# Editing a minibinder along a strand of a HIT domain protein

A phenylalanine sits at the end of one of the target's β-strands, where its aromatic ring meets both a helix and a strand of the starting binder. The target is a HIT domain-containing protein from Chloroflexota, and the binder is a 65-residue minibinder. Every structure and effect described here was computed, not measured.

Target sequence: MISSSQAMNSCVTIFSEGSFAEEAYMTDFSPLEDGTFVSVLNGDAPGTVIARDVIKRFAIIECLHPEAAVHWLAIPYEPVPSIEELEKNDRERFLGLMDFAVSEAKSRADEYPALAQGFTIKFHFGAYETVPHAKLHILSSE

Starting binder: MPERARTLARLLKRYLSPGTRIYIETPAGYYQLDRNGREVLLERGEPEEDDDEDISVTIRFRLPR

That phenylalanine is the target's F125. In the starting model, binder strand 4 paired with the target strand running from F119 to F125, making backbone hydrogen bonds through I55, V57, I59 and F61. Binder helix 1 lay alongside, with L8 and L12 against the target's F94 and F123. At its ends, R4 formed salt bridges with the target's E84 and E87, and Y15 hydrogen-bonded to the target's D99.

A script chose the edits. Each variant was built on and compared with the working design, meaning the best one so far. Edits always refer to the binder, and residues numbered 84 or higher belong to the target.

## 1. V57A

Here was the deal with the V57A variant: it was predicted to bind about as well as the starting design, which stayed in place. In strand 4, valine had rested against the target's F123 and F125 and made a backbone hydrogen bond with F123. Alanine lost that packing, and the binder shifted so that residue 57 paired with F125, replacing I55. The new arrangement may have compensated for the smaller side chain.

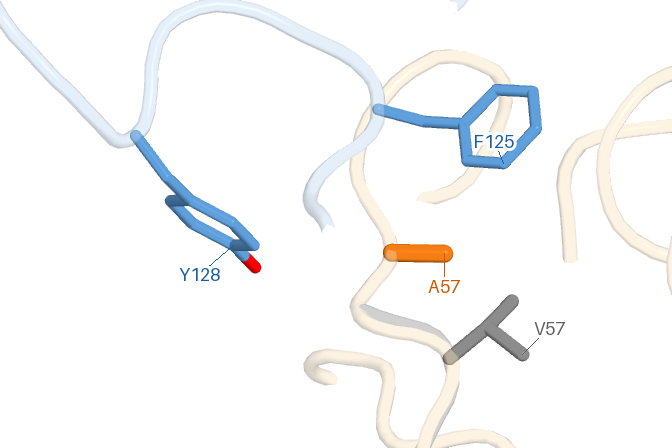
V57A near the target's F125 and Y128, with the old binder laid onto the new pose, the old side chain gray, the new one orange and target residues blue. Only one of the repeated predictions is pictured each time, with dashes for its possible hydrogen bonds; the discussion ignores those that don't recur across predictions.

## 2. R60W and F61W

The binder with R60W and F61W was expected to bind as avidly as the working design, and neither edit was kept. In strand 4, R60 had only grazed the target's F119 and T120, whereas W60 lay against T120. W61 preserved phenylalanine's backbone bond and its packing with V102 and F119, but lost I121. The larger rings seemed to trade contacts without a net benefit.

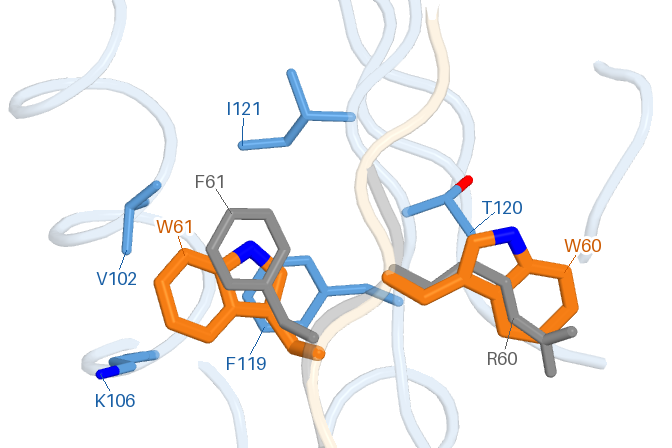
R60W and F61W beside the target's V102, K106, F119, T120 and I121.

## 3. E53S

E53S on the binder: predicted binding went up, and this became the working design. The loop residue just before strand 4 went from brushing the target's F125 and G126 to brushing Y128. Elsewhere, binder L11 gained the target's F94 while I59 lost M98. These contacts offer no clear explanation, though removing a charge from an acidic binder loop may have helped it settle.

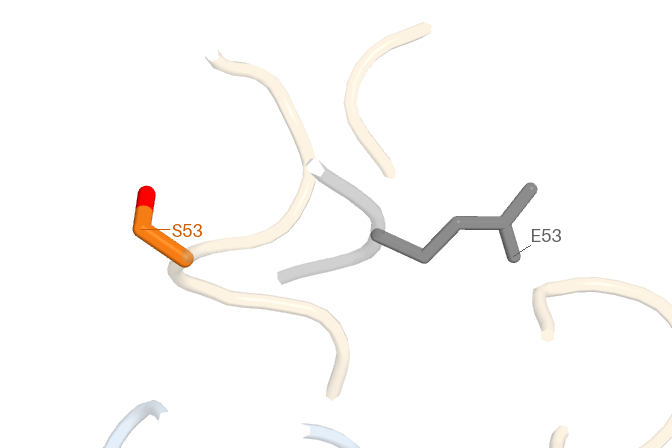
E53S with the old binder laid onto the new pose and no target residue near enough to draw.

## 4. R4K and I59F

Incorporating R4K and I59F did not appreciably alter predicted affinity, so both were dropped. In helix 1, lysine kept the salt bridge to the target's E84 but gave up arginine's packing against E84 and F125. In strand 4, F59 retained I121 and extended to M98 and F123, while binder L12 lost M98. This greasy patch apparently had room for a ring, although the two edits may have offset each other.

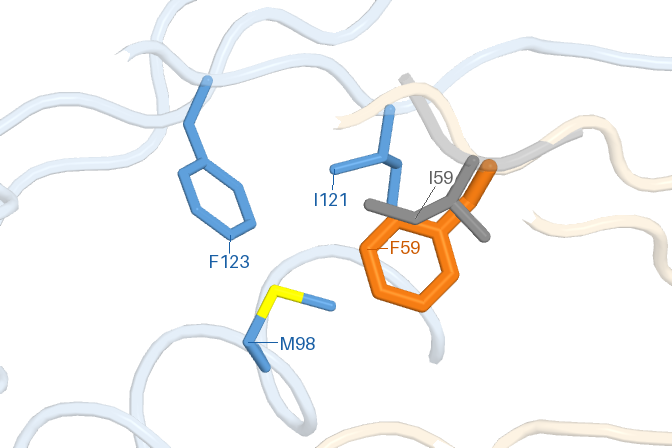
I59F among the target's M98, I121 and F123.

## 5. E48D

Next came E48D. It made no real difference to predicted binding and was not carried forward. Neither glutamate nor the shorter aspartate had a lasting contact with the target from this loop, and the charge stayed the same.

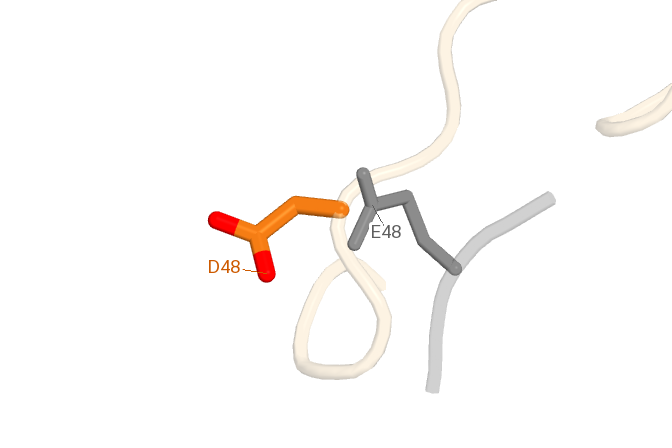
E48D, with no target residue close enough to show.

## 6. Y15W and S56A

The story with the Y15W and S56A variant was weaker predicted binding, and the working design stood. In helix 1, tryptophan reproduced tyrosine's packing with the target's L95 and D99 and its hydrogen bond to D99. In strand 4, alanine still touched K122 and H124. The extra ring bulk or the missing serine hydroxyl could have mattered, but the contacts do not settle it.

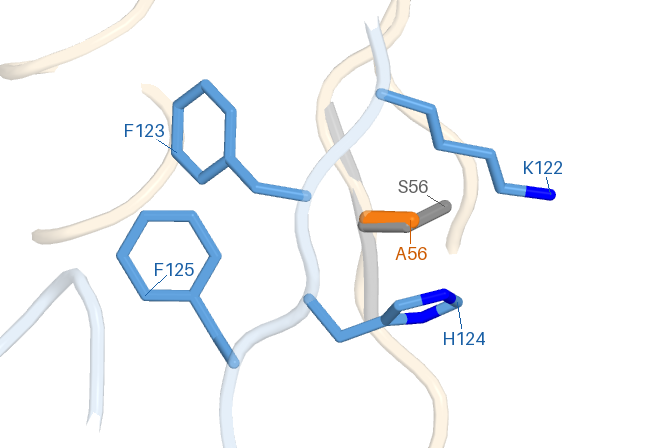
S56A beside the target's K122, F123, H124 and F125.

## 7. E46P

The binder with E46P was expected to bind less avidly than the working design and was set aside. This loop position had no consistent target contact before or after, although binder L11 lost the target's F94. Proline restricts the backbone, so an indirect effect through the binder's shape is plausible.

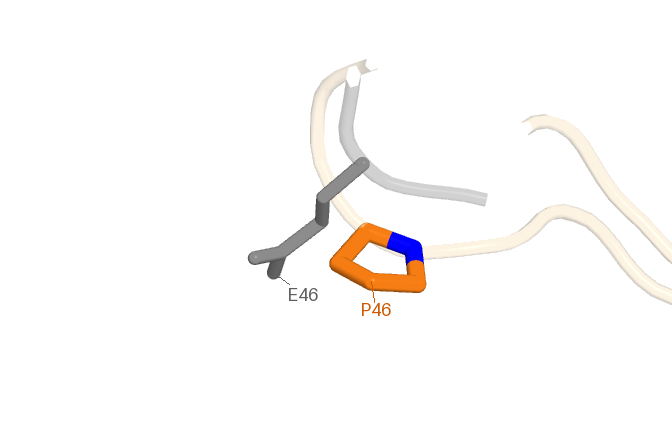
E46P, with no target residue within drawing range.

## 8. Y23F and T58S

Y23F and T58S on the binder: predicted binding rose, and both joined E53S in the working design. Residue 23, in strand 1, stayed clear of the target. In strand 4, losing a methyl group moved residue 58's contact from the target's T120 to K122.

Binder D54 now lay against H124, R14 against L95 and Y15 against M98, while A5, L8 and L12 each gave up some helix packing. This suggests a subtle reseating of the interface, which cannot be credited to either edit alone.

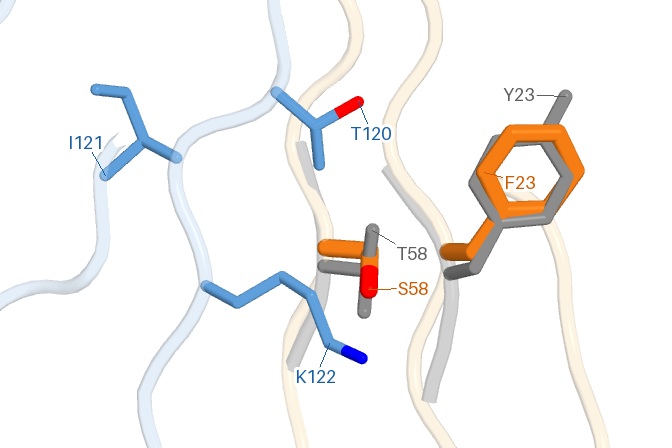
T58S and Y23F, with the target's T120, I121 and K122.

## 9. S17D and S56E

Incorporating S17D and S56E reduced predicted affinity, and neither was retained. Loop residue 17 went from no regular contact to skimming the target's K106. S56 had hydrogen-bonded to H124, and glutamate kept that bond while adding packing and a salt bridge to K122. However, binder D54 lost its hydrogen bond to H124, R14 lost L95 and Y15 lost M98. The new charge pair may have come at the expense of the surrounding fit.

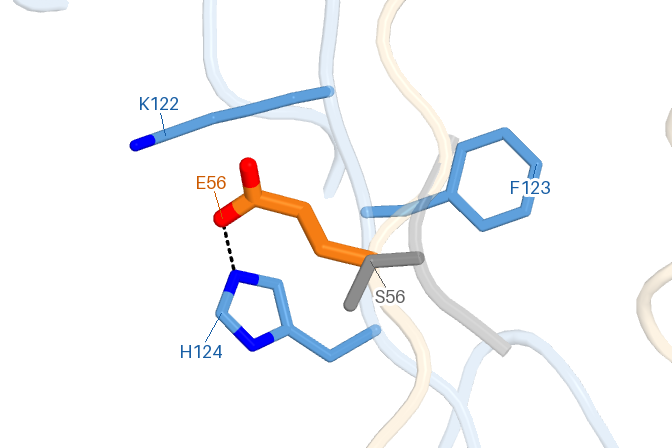
S56E alongside the target's K122, F123 and H124.

## 10. V57A

Consider V57A again, now on the updated working design. It hurt predicted binding badly and was discarded. Alanine kept the backbone bond and some packing with the target's F123, but binder D54 lost hold of H124.

Valine favors β-strands and fills more space against an aromatic ring. Variant 1 may have absorbed its loss by shifting along the strand, whereas here the pairing stayed put. The same edit can evidently fare very differently in another background.

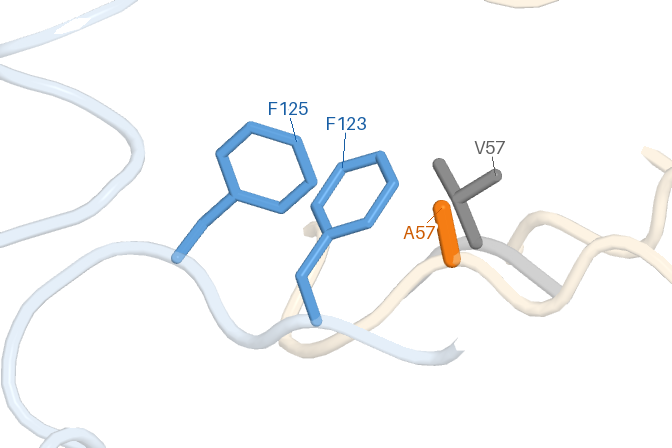
V57A next to the target's F123 and F125.

## 11. D54S and S56E

As for the D54S and S56E variant, it was predicted to bind worse, leaving the working design unchanged. D54 had packed against and hydrogen-bonded to the target's H124, while serine merely grazed F125 and A127. E56 again bridged to K122, and the helix again lost its R14–L95 and Y15–M98 contacts. Glutamate at 56 did not appear to substitute for aspartate at 54.

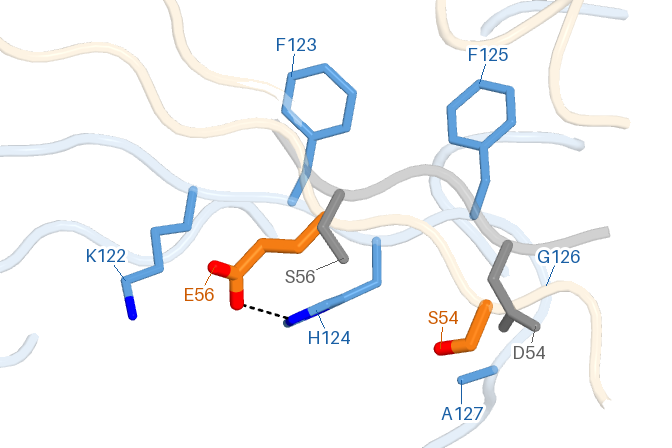
D54S and S56E along the target's residues K122 through A127.

## 12. S56E

The binder with S56E alone was expected to bind less avidly than the working design and was passed over. The same K122 salt bridge formed, and the D54–H124 hydrogen bond, R14–L95 and Y15–M98 were lost as in variant 9. This edit was therefore enough by itself to lower the prediction. An exposed salt bridge often pays little because both charges are already well hydrated, and the long side chain may have competed with D54 for H124.

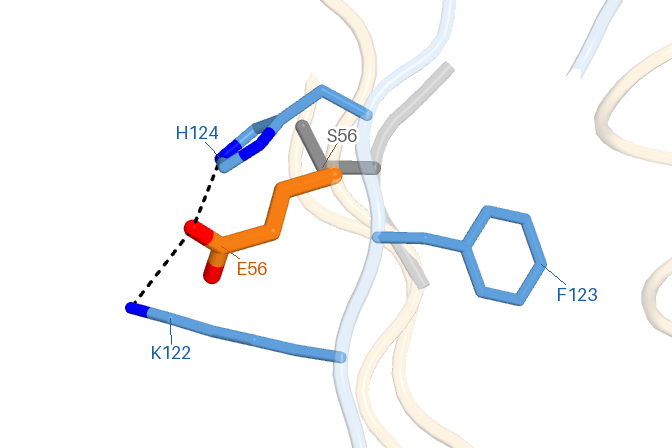
S56E with the target's K122, F123 and H124.

## 13. S56E and R65Q

S56E and R65Q on the binder: predicted binding fell, so the working design held. The terminal residue, previously free of the target, now just reached A116 and Q117. E56 repeated its contacts with K122 and H124, while binder D54, R14 and Y15 lost packing. New contacts from binder M1 to the target's E84, F125 and G126 brought no rescue.

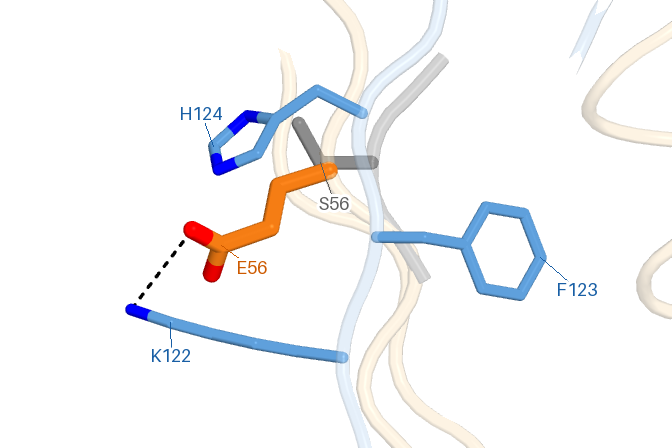
S56E facing the target's K122, F123 and H124.

## 14. E48D and S56E

Incorporating E48D and S56E lowered predicted affinity, and the pair was dropped. Residue 48 remained out of contact, while E56 gained the target's K122 and binder D54 lost its hydrogen bond to H124. Since E48D had been neutral earlier and S56E was unfavorable alone, S56E was the likely cause.

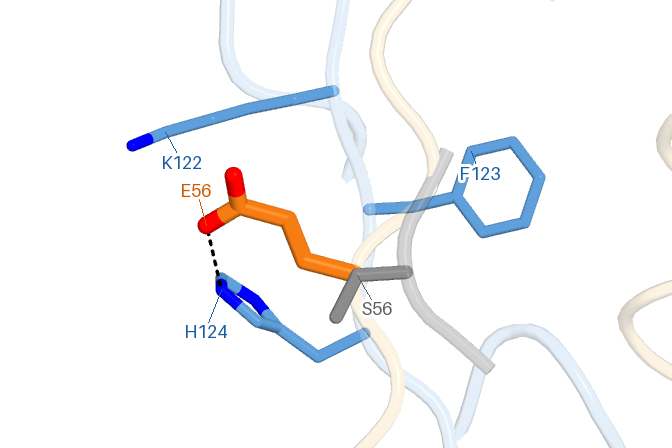
S56E near the target's K122, F123 and H124.

## 15. R4Q and I55A

Now take R4Q and I55A. Together they sharply weakened predicted binding and were not kept. Neutral glutamine lost arginine's salt bridge to the target's E87, though it touched E84 and F125. In strand 4, alanine kept the backbone bond to F125 and lay against that residue. The binder shifted, and D54 lost H124. Removing a charge near the target's glutamates and trimming a strand-favoring isoleucine are both plausible causes.

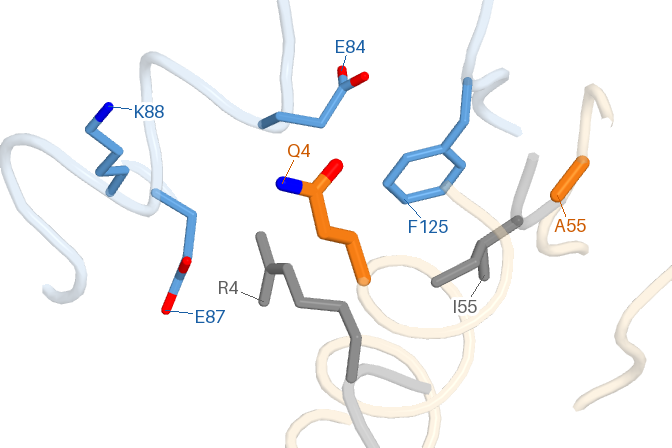
R4Q and I55A with the target's E84, E87, K88 and F125.

## 16. S58N

The S58N variant came down to this: it was predicted to bind worse, and serine stayed. Asparagine still lay against the target's K122, but the binder's R14–L95, Y15–M98 and D54–H124 packing disappeared. Asparagine is larger than serine and less comfortable in a strand, which may have disturbed the fit.

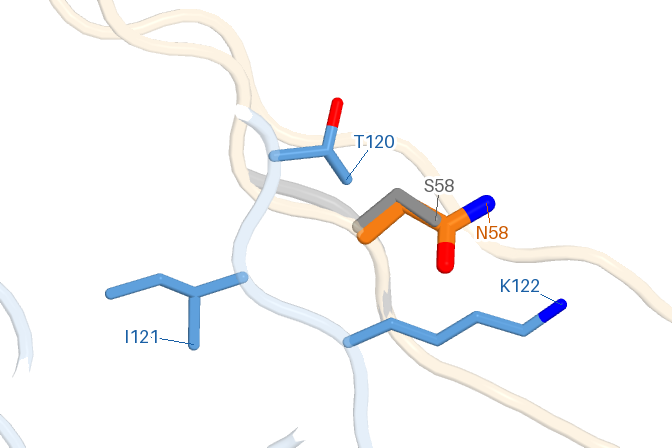
S58N beside the target's T120, I121 and K122.

## What this target wants from a binder

The best design came from variant 8 and carried Y23F, E53S and T58S. It was predicted to bind far better than the start, with a confidently modelled interface.

Final binder: MPERARTLARLLKRYLSPGTRIFIETPAGYYQLDRNGREVLLERGEPEEDDDSDISVSIRFRLPR

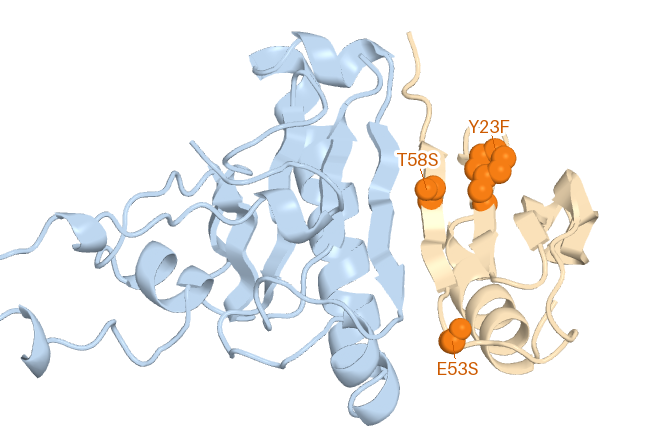
The final complex, with the target pale blue, the binder pale orange and side chains that differ from the start shown as orange spheres.

The predictions favor a binder strand that pairs with the target's F119, I121, F123 and F125 through positions 61, 59, 57 and 55. These positions suit hydrophobic side chains, particularly valine at 57 and an aromatic ring at 61 against the target's V102 and F119. Larger rings at 59 to 61 brought no gain in the combinations tried.

On the strand's other face, the predictions favor small polar residues: serine at 56 and 58, with D54 joining S56 at the target's H124. Serine was also preferred to glutamate at loop position 53. Along helix 1, the best model placed L8 and L11 against the target's F123, F125, F94 and L95, with R4 paired to E87 and Y15 to D99.

The changes to avoid, by these predictions, are glutamate at 56 despite its salt bridge, asparagine at 58, proline at 46, and alanine at 57 in the improved design. The pairs R4Q with I55A and Y15W with S56A were also disfavored. Throughout, an added contact had to be weighed against what the rest of the interface gave up.